Scientist: The target is methylated-DNA--protein-cysteine methyltransferase from Corynebacterium.

Target sequence: MFRLIDSPLGPLRLQASPRGVSRVEFTAASTLQEAVGGVEEGGIEKRSADVLDAAQAQLAEYFAGQRRAFELPLDPPATTDFRAAVHAQLAEIGYGETVTYRDVAKLLGRPGATRAVGSACGANPLLIVRPCHRVLRSDGGLGGYAGGLEAKRFLLTLEEN

Starting binder: MEINTYEEVYEYFKKSYPKAAELGKKFVEEFKKKGGKLPLTEDEMVELGDEFLDKYYPDLYPD

Predicted starting complex, target first:
């Protein structure tokens, strides 16, 4: 089940199961109408809709500068053990803090895998909620971001407050 | 998890480095030429993949 919401960075596509948020991603405006008609029935669909309601509300608070941490159930798609470990480490990076790709590799006990960390960050299904935007190059450069570097810069600037 | 065959090395490389997926055959060839031994763990696989990319395509992924 999914929903499109507005943000200062353009439309976000939220996806959820009854167990939690499964995807947060930027989307092209041309797909907005396809998402609006998500009418649901039954207890399973209601639980997914409740997850999306919470995610939408918390993202609105985050962009308003009123929320620093998300309190959402998460149900990301299956991935490799290495990528799962990277994504779990992203969750430990605090609001307004940054680390480097090299720092994450070292924290995982895998200092020789900095580029694999960068790849795992680019594969993050839960943008913003799992904060891959808080990971920078060792030289202070932005590196990459699945939502584009303009979005990454915006999120980092927002979190300076 | 163990990576037990060259086909599994190829598939794991493409999964770990999707921007470099077209380089998967070259990666396997280099692994064989260096006398690479199977099985590999995931940790060994990502270290070898990073080393390969550092050597040939250092700007493809961030450091």
């Amino acid at each position: 089940m999914f929903r499109l919401i507005d943000s200062p960075l353009g439309p976000l596509r939220l996806q959820a199961s009854p167990r939690g948020v499964s995807r947060v991603e930027f989307t092209a405006a041309s797909t907005l109408q396809e998402a609006v008609g998500g009418v649901e029935e039954g207890g399973i669909e209601k639980r997914s809709a409740d997850v999306l309601d919470a995610a939408q509300a918390q993202l609105a608070e985050y962009f308003a500068g009123q929320r620093r941490a998300f309190e959402l159930p998460l149900d990301p798609p299956a991935t490799t053990d290495f990528r799962a470990a990277v994504h779990a480490q992203l969750a430990e990076i605090g609001y307004g803090e940054t680390v480097t790709y090299r720092d994450v590799a070292k924290l995982l006990g895998r200092p020789g895998a900095t580029r694999a960390v960068g790849s795992a960050c680019g594969a993050n299904p839960l943008l913003i909620v799992r904060p891959c935007h808080r990971v920078l190059r060792s030289d202070g450069g932005l590196g990459g971001y699945a939502g584009g570097l303009e979005a990454k810069r915006f999120l980092l600037t927002l979190e300076e407050n | 998890m163990e990576i037990n065959t060259y086909e599994e090395v190829y598939e794991y490389f493409k999964k770990s480095y999707p921007k470099a997926a077209e380089l998967g055959k070259k990666f396997v060839e280099e692994f064989k030429k260096k006398g690479g031994k199977l099985p590999l763990t995931e940790d060994e696989m990502v270290e070898l993949g990073d080393e390969f990319l550092d050597k040939y395509y250092p700007d493809l992924y961030p450091d």

Colleague: All structures and outcomes here are computed predictions, not experimental measurements.

Scientist: What does Tyr12Ser/Tyr17Gln do to the binder? Tyr12, in its first helix, grazes target Thr80 and Phe82, and loop residue Tyr17 rests on target Ala116.

Colleague: It is predicted to weaken binding greatly, with no reliable placement on the target. Smaller polar side chains may give up useful aromatic packing.

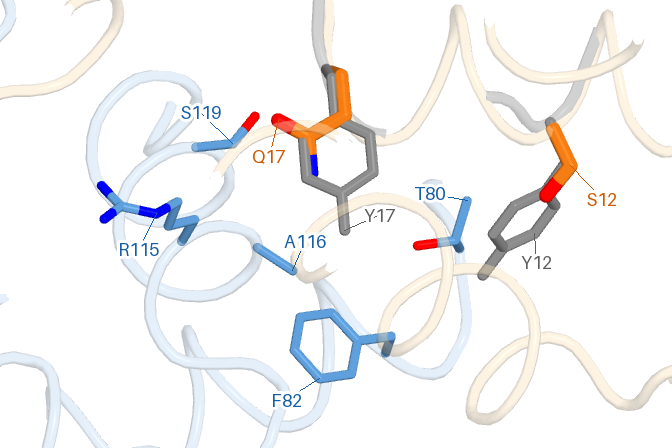
Tyr12Ser/Tyr17Gln overlaid on the starting pose near target Thr80, Phe82 and Ala116, with old side chains gray, new ones orange and target residues blue. These views use one predicted model apiece and draw its polar contacts as dashes; a bond that most other predictions lack is treated as absent in the text.

Scientist: And Tyr17Trp/Asp43Lys? Besides Tyr17's contact, this alters Asp43, in the third helix, which salt-bridges to target Arg110.

Colleague: The pair is predicted to weaken binding, and the pose becomes uncertain. Lysine could repel Arg110, or tryptophan could be too bulky.

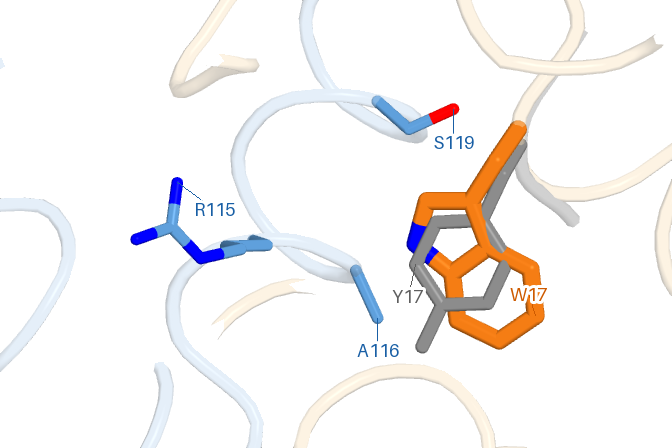
Tyr17Trp beside target Arg115, Ala116 and Ser119.

Scientist: What about Tyr12Arg/Asp50Pro/Asp63Lys? Asp50, in the third helix, hydrogen-bonds to the backbone of target Thr114, Arg115 and Ala116. The terminal Asp63 pairs with target Arg137 and hydrogen-bonds to Ser138.

Colleague: These are predicted to weaken binding sharply, leaving no dependable pose. Asp50 appears to cap the start of a target helix, where exposed backbone NH groups welcome a negative charge. Proline cannot do that, and it disrupts helices, though the added positive charges may also hurt.

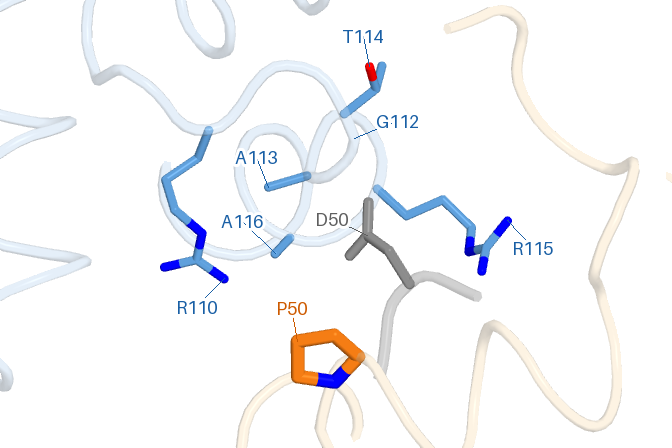
Asp50Pro near target Thr114, Arg115 and Ala116.

Scientist: Tyr17Pro/Asp50Asn alters the contact with target Ala116 and that cap. How does it fare?

Colleague: It is predicted to weaken binding severely, and no clear complex emerges. Asparagine keeps the size but lacks the charge, which may matter, although proline could also distort the binder's loop.

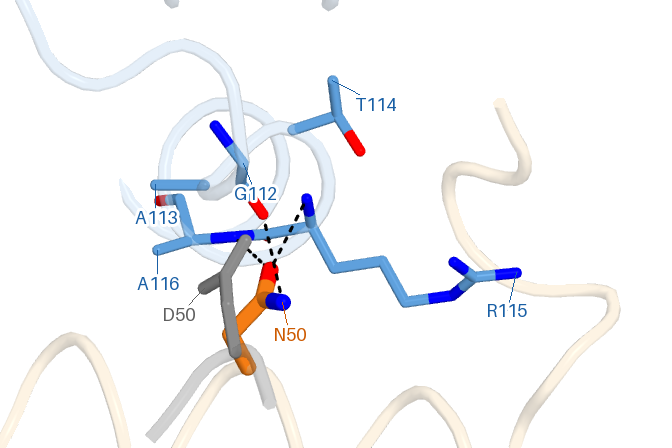
Asp50Asn near target Thr114, Arg115 and Ala116.

Scientist: And Asp43Arg/Asp50Val, replacing the acids facing target Arg110 and the helix start?

Colleague: Again the variant is predicted to weaken binding greatly, without a trustworthy pose. Arginine probably repels Arg110, and valine's side chain cannot accept hydrogen bonds.

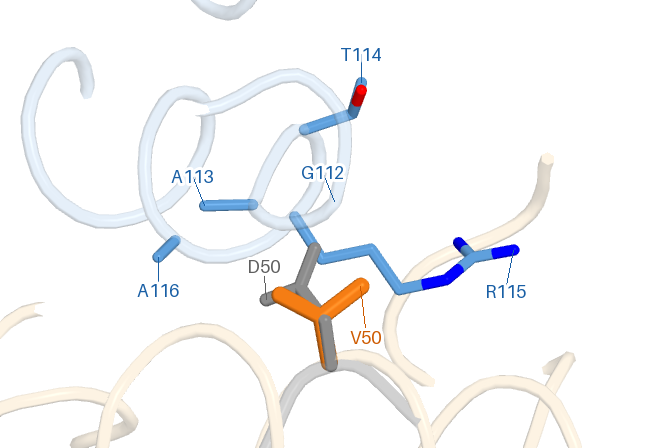
Asp50Val overlaid on the reference pose near target Thr114, Arg115 and Ala116.

Scientist: Suppose Asp43 stays, and Asp50Val/Asp63Thr replaces the cap and the partner of target Arg137?

Colleague: That too is predicted to weaken binding substantially, with the placement unresolved. The lost cap is a shared suspect, but threonine's effect cannot be separated.

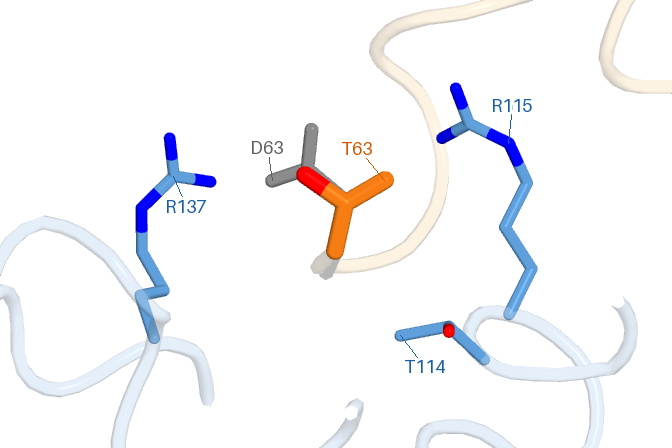
Asp63Thr near target Thr114, Arg115 and Arg137.

Scientist: What of Tyr12Met/Tyr61His? Tyr12 lightly contacts target Thr80, while Tyr61, in the binder's tail, lies against target Arg115 and Ser119.

Colleague: They are predicted to weaken binding markedly, and no convincing pose remains. Histidine's smaller ring may cover Arg115 less well, though methionine could contribute.

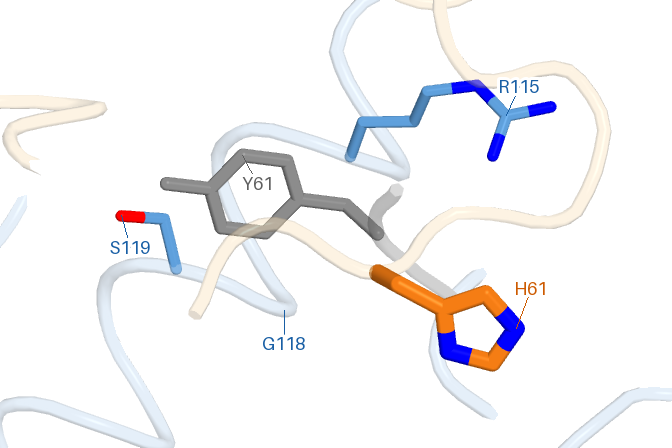
Tyr61His overlaid on the reference pose near target Arg115, Gly118 and Ser119.

Scientist: Then Glu42Lys/Asp50Pro? Alongside the cap, it alters Glu42, in the third helix, which hydrogen-bonds to target Phe82's backbone near the like-charged Asp81.

Colleague: This is predicted to weaken binding heavily, with no settled pose. Any attraction between lysine and Asp81 apparently cannot offset losing the acids' hydrogen bonds and putting proline in a helix.

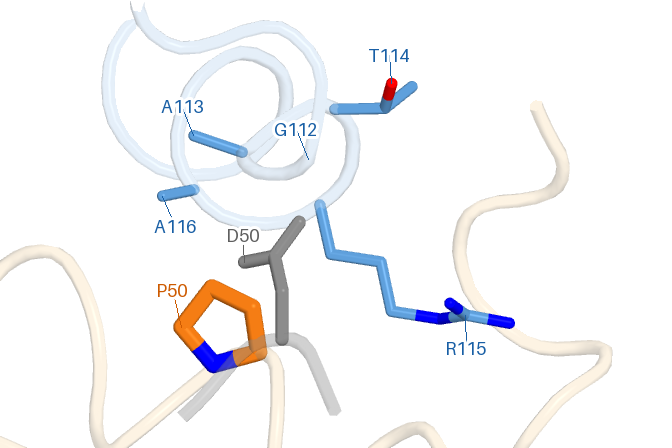
Asp50Pro near target Gly112 through Ala116.

Scientist: How about Glu42Ile/Asp43Glu/Asp63Leu? Those acids face target Phe82, Arg110 and Arg137, respectively.

Colleague: Together they are predicted to strengthen binding greatly, making this the reference. Ile42 meets Phe82, and Glu43 lies along Arg110, whose salt bridge passes to binder Glu47. Leu63 nestles against target Thr114 and Arg115 and makes a backbone hydrogen bond with Ser138. Binder Met1 gains a hydrogen bond to target Asp81, while Lys15 leaves target Thr80. Added nonpolar contact may explain the gain, but no change is isolated.

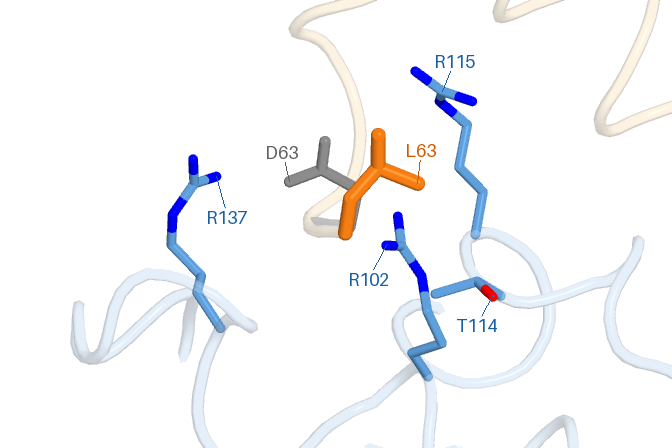
Asp63Leu among target Arg102, Thr114, Arg115 and Arg137.

Scientist: From there, what does Glu43Tyr/Pro58Ala do? Glu43 contacts target Arg110, and the backbone of tail residue Pro58 hydrogen-bonds to target Arg115.

Colleague: It is predicted to weaken binding considerably, leaving the pose in doubt. Tyrosine removes a negative charge near Arg110, and alanine may loosen the tail.

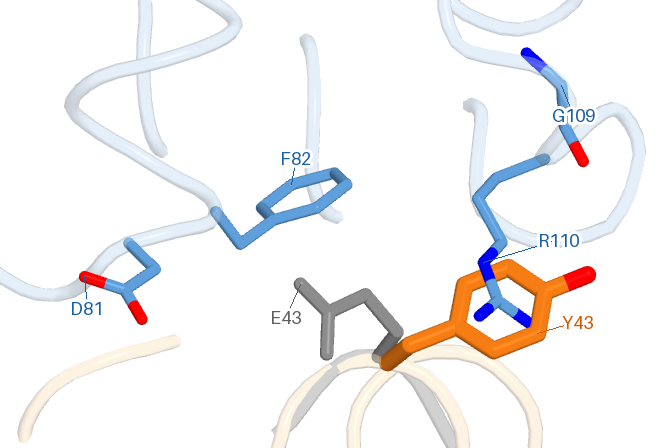
Glu43Tyr overlaid on the reference pose near target Phe82 and Arg110.

Scientist: And Tyr12Asp/Asp50Arg/Pro62Val? Tyr12 now leans on target Thr80, Asp50 forms the cap, and Pro62 touches target Tyr101 and Gly118.

Colleague: The trio is predicted to weaken binding drastically, with no credible placement. Arginine should suit neither the backbone NH groups nor nearby Arg115, and the other changes may cost packing.

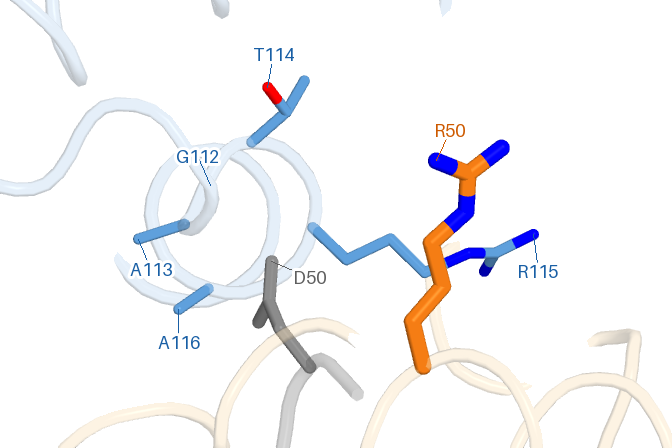
Asp50Arg near target Thr114, Arg115 and Ala116.

Scientist: What about Lys15Tyr/Glu43Arg? Lys15, in the first helix, hydrogen-bonds through its backbone to target Arg83, and Glu43 adjoins target Arg110.

Colleague: These are predicted to weaken binding greatly, and the pose is unreliable. Tyrosine could keep a backbone bond, so repulsion from Arg110 is the readier explanation, though unproven.

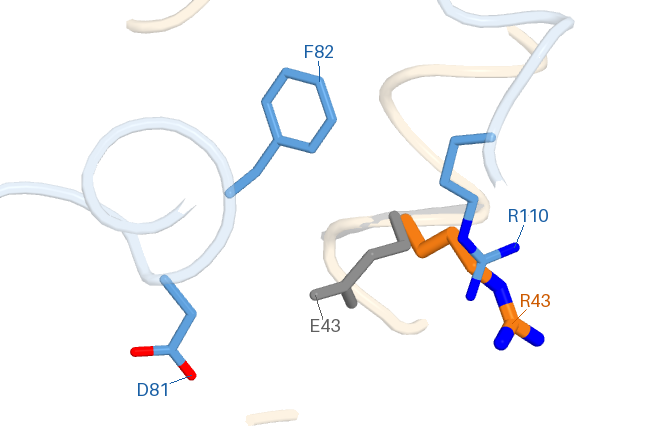
Glu43Arg overlaid on the reference pose near target Phe82 and Arg110.

Scientist: And Tyr12Leu/Ile42Glu, at the residues touching target Thr80 and Phe82?

Colleague: This variant is predicted to strengthen binding and becomes the reference. Leu12 only brushes Thr80, and Met1 loses its bond to target Asp81. The restored Glu42 keeps contact with Phe82 and hydrogen-bonds to Thr80 and the backbone of Asp81 and Phe82. Those bonds may outweigh the nearby like charge, perhaps with leucine making room. The earlier gain evidently need not depend on isoleucine.

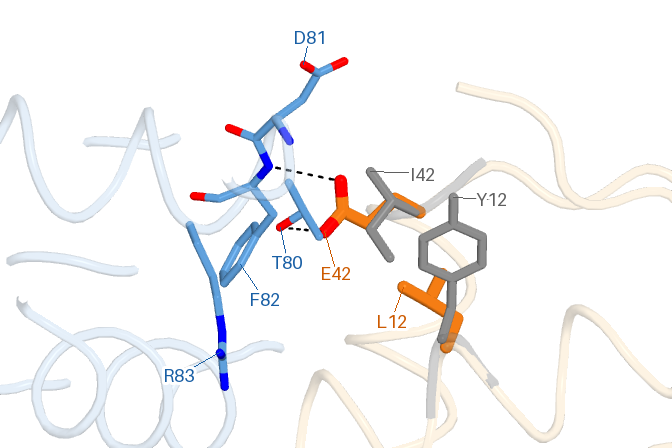
Tyr12Leu/Ile42Glu near target Thr80, Asp81, Phe82 and Arg83.

Scientist: What happens with Ala21Lys/Leu63Asp? Ala21, in the second helix, has no lasting target contact, while Leu63 sits against target Thr114 and Arg115.

Colleague: They are predicted to weaken binding. Lys21 makes no steady contact either. Asp63 regains target Arg137 and hydrogen-bonds to Arg102, but loses leucine's packing and the Ser138 bond, probably a poor trade.

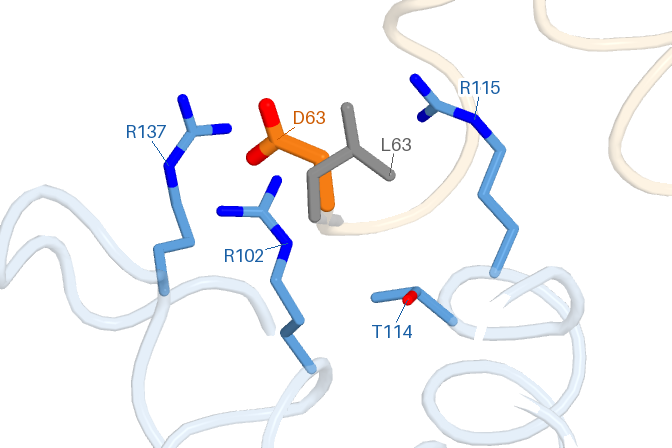
Leu63Asp among target Arg102, Thr114, Arg115 and Arg137.

Scientist: And Val46Ile/Leu63Asp, pairing that tail change with one at Val46, in the third helix against target Phe82 and Ala116?

Colleague: The combination is predicted to weaken binding greatly. Ile46 also reaches target Ala113 and Asp63 pairs with Arg137, but leucine's contacts disappear, as does Glu42's bond to target Asp81. The larger isoleucine may nudge the helix. Both reversions support leucine at 63, though neither isolates it.

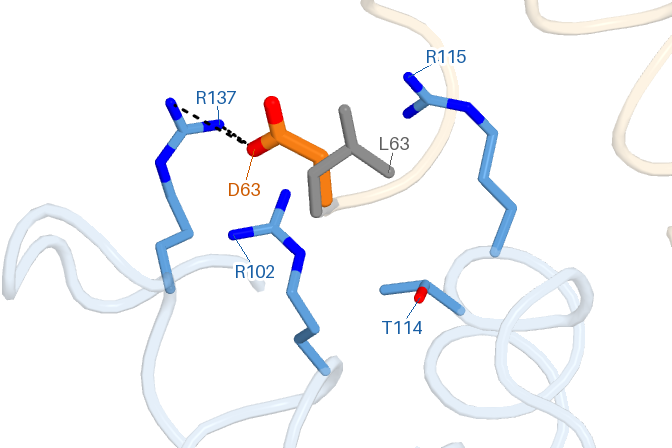
Leu63Asp near target Thr114, Arg115 and Arg137.

Scientist: What about Leu53Gln/Asp54Glu/Pro58Glu? These surround target Arg115: Leu53 skims it, Asp54 forms a salt bridge, and Pro58 offers a backbone hydrogen bond.

Colleague: They are predicted to weaken binding sharply, with no well-defined complex. Extra negative charge is evidently insufficient, and the binder's local shape may matter more.

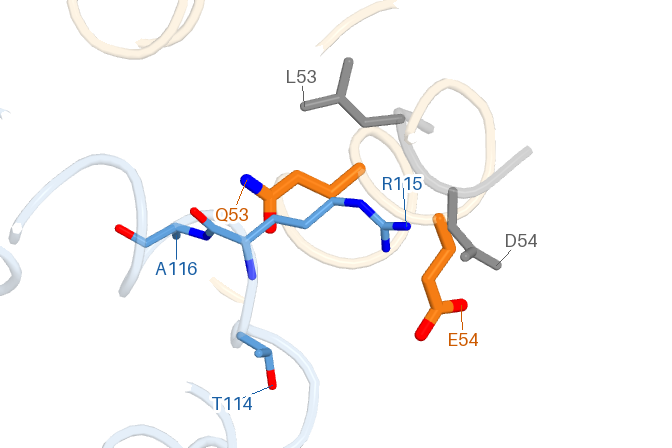
Leu53Gln and Asp54Glu overlaid on the reference pose near target Thr114, Arg115 and Ala116.

Scientist: Which design is best overall?

Colleague: The one carrying Tyr12Leu/Asp43Glu/Asp63Leu. Relative to the start, it is predicted to strengthen binding greatly, and its modelled interface is confident.

Final binder: MEINTYEEVYELFKKSYPKAAELGKKFVEEFKKKGGKLPLTEEEMVELGDEFLDKYYPDLYPL

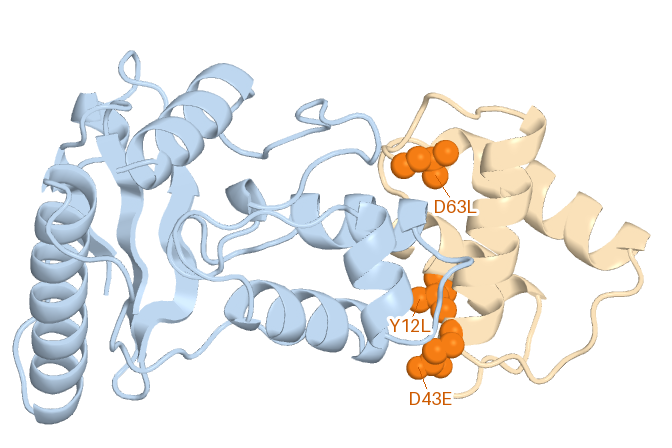
The final complex, with the target pale blue, the binder pale orange and side chains differing from the start as orange spheres.

Scientist: So what does this target want from a binder?

Colleague: The predictions favor Asp50 capping the target helix at Thr114 to Ala116, Glu42 bonding to the target's Thr80 to Phe82 stretch, and acids at 43 and 47 beside target Arg110. Around target Arg115, they favor keeping Asp54, Pro58 and Tyr61, with nonpolar leucine at 63. Tyr17 and a compact Val46 cover target Ala116, and leucine is accommodated at 12.

They argue against positive charges facing the target's arginines, proline in the binding helix, replacing Asp50, and trading the tail's packing for a salt bridge. Every variant combines changes, so these preferences remain inferences.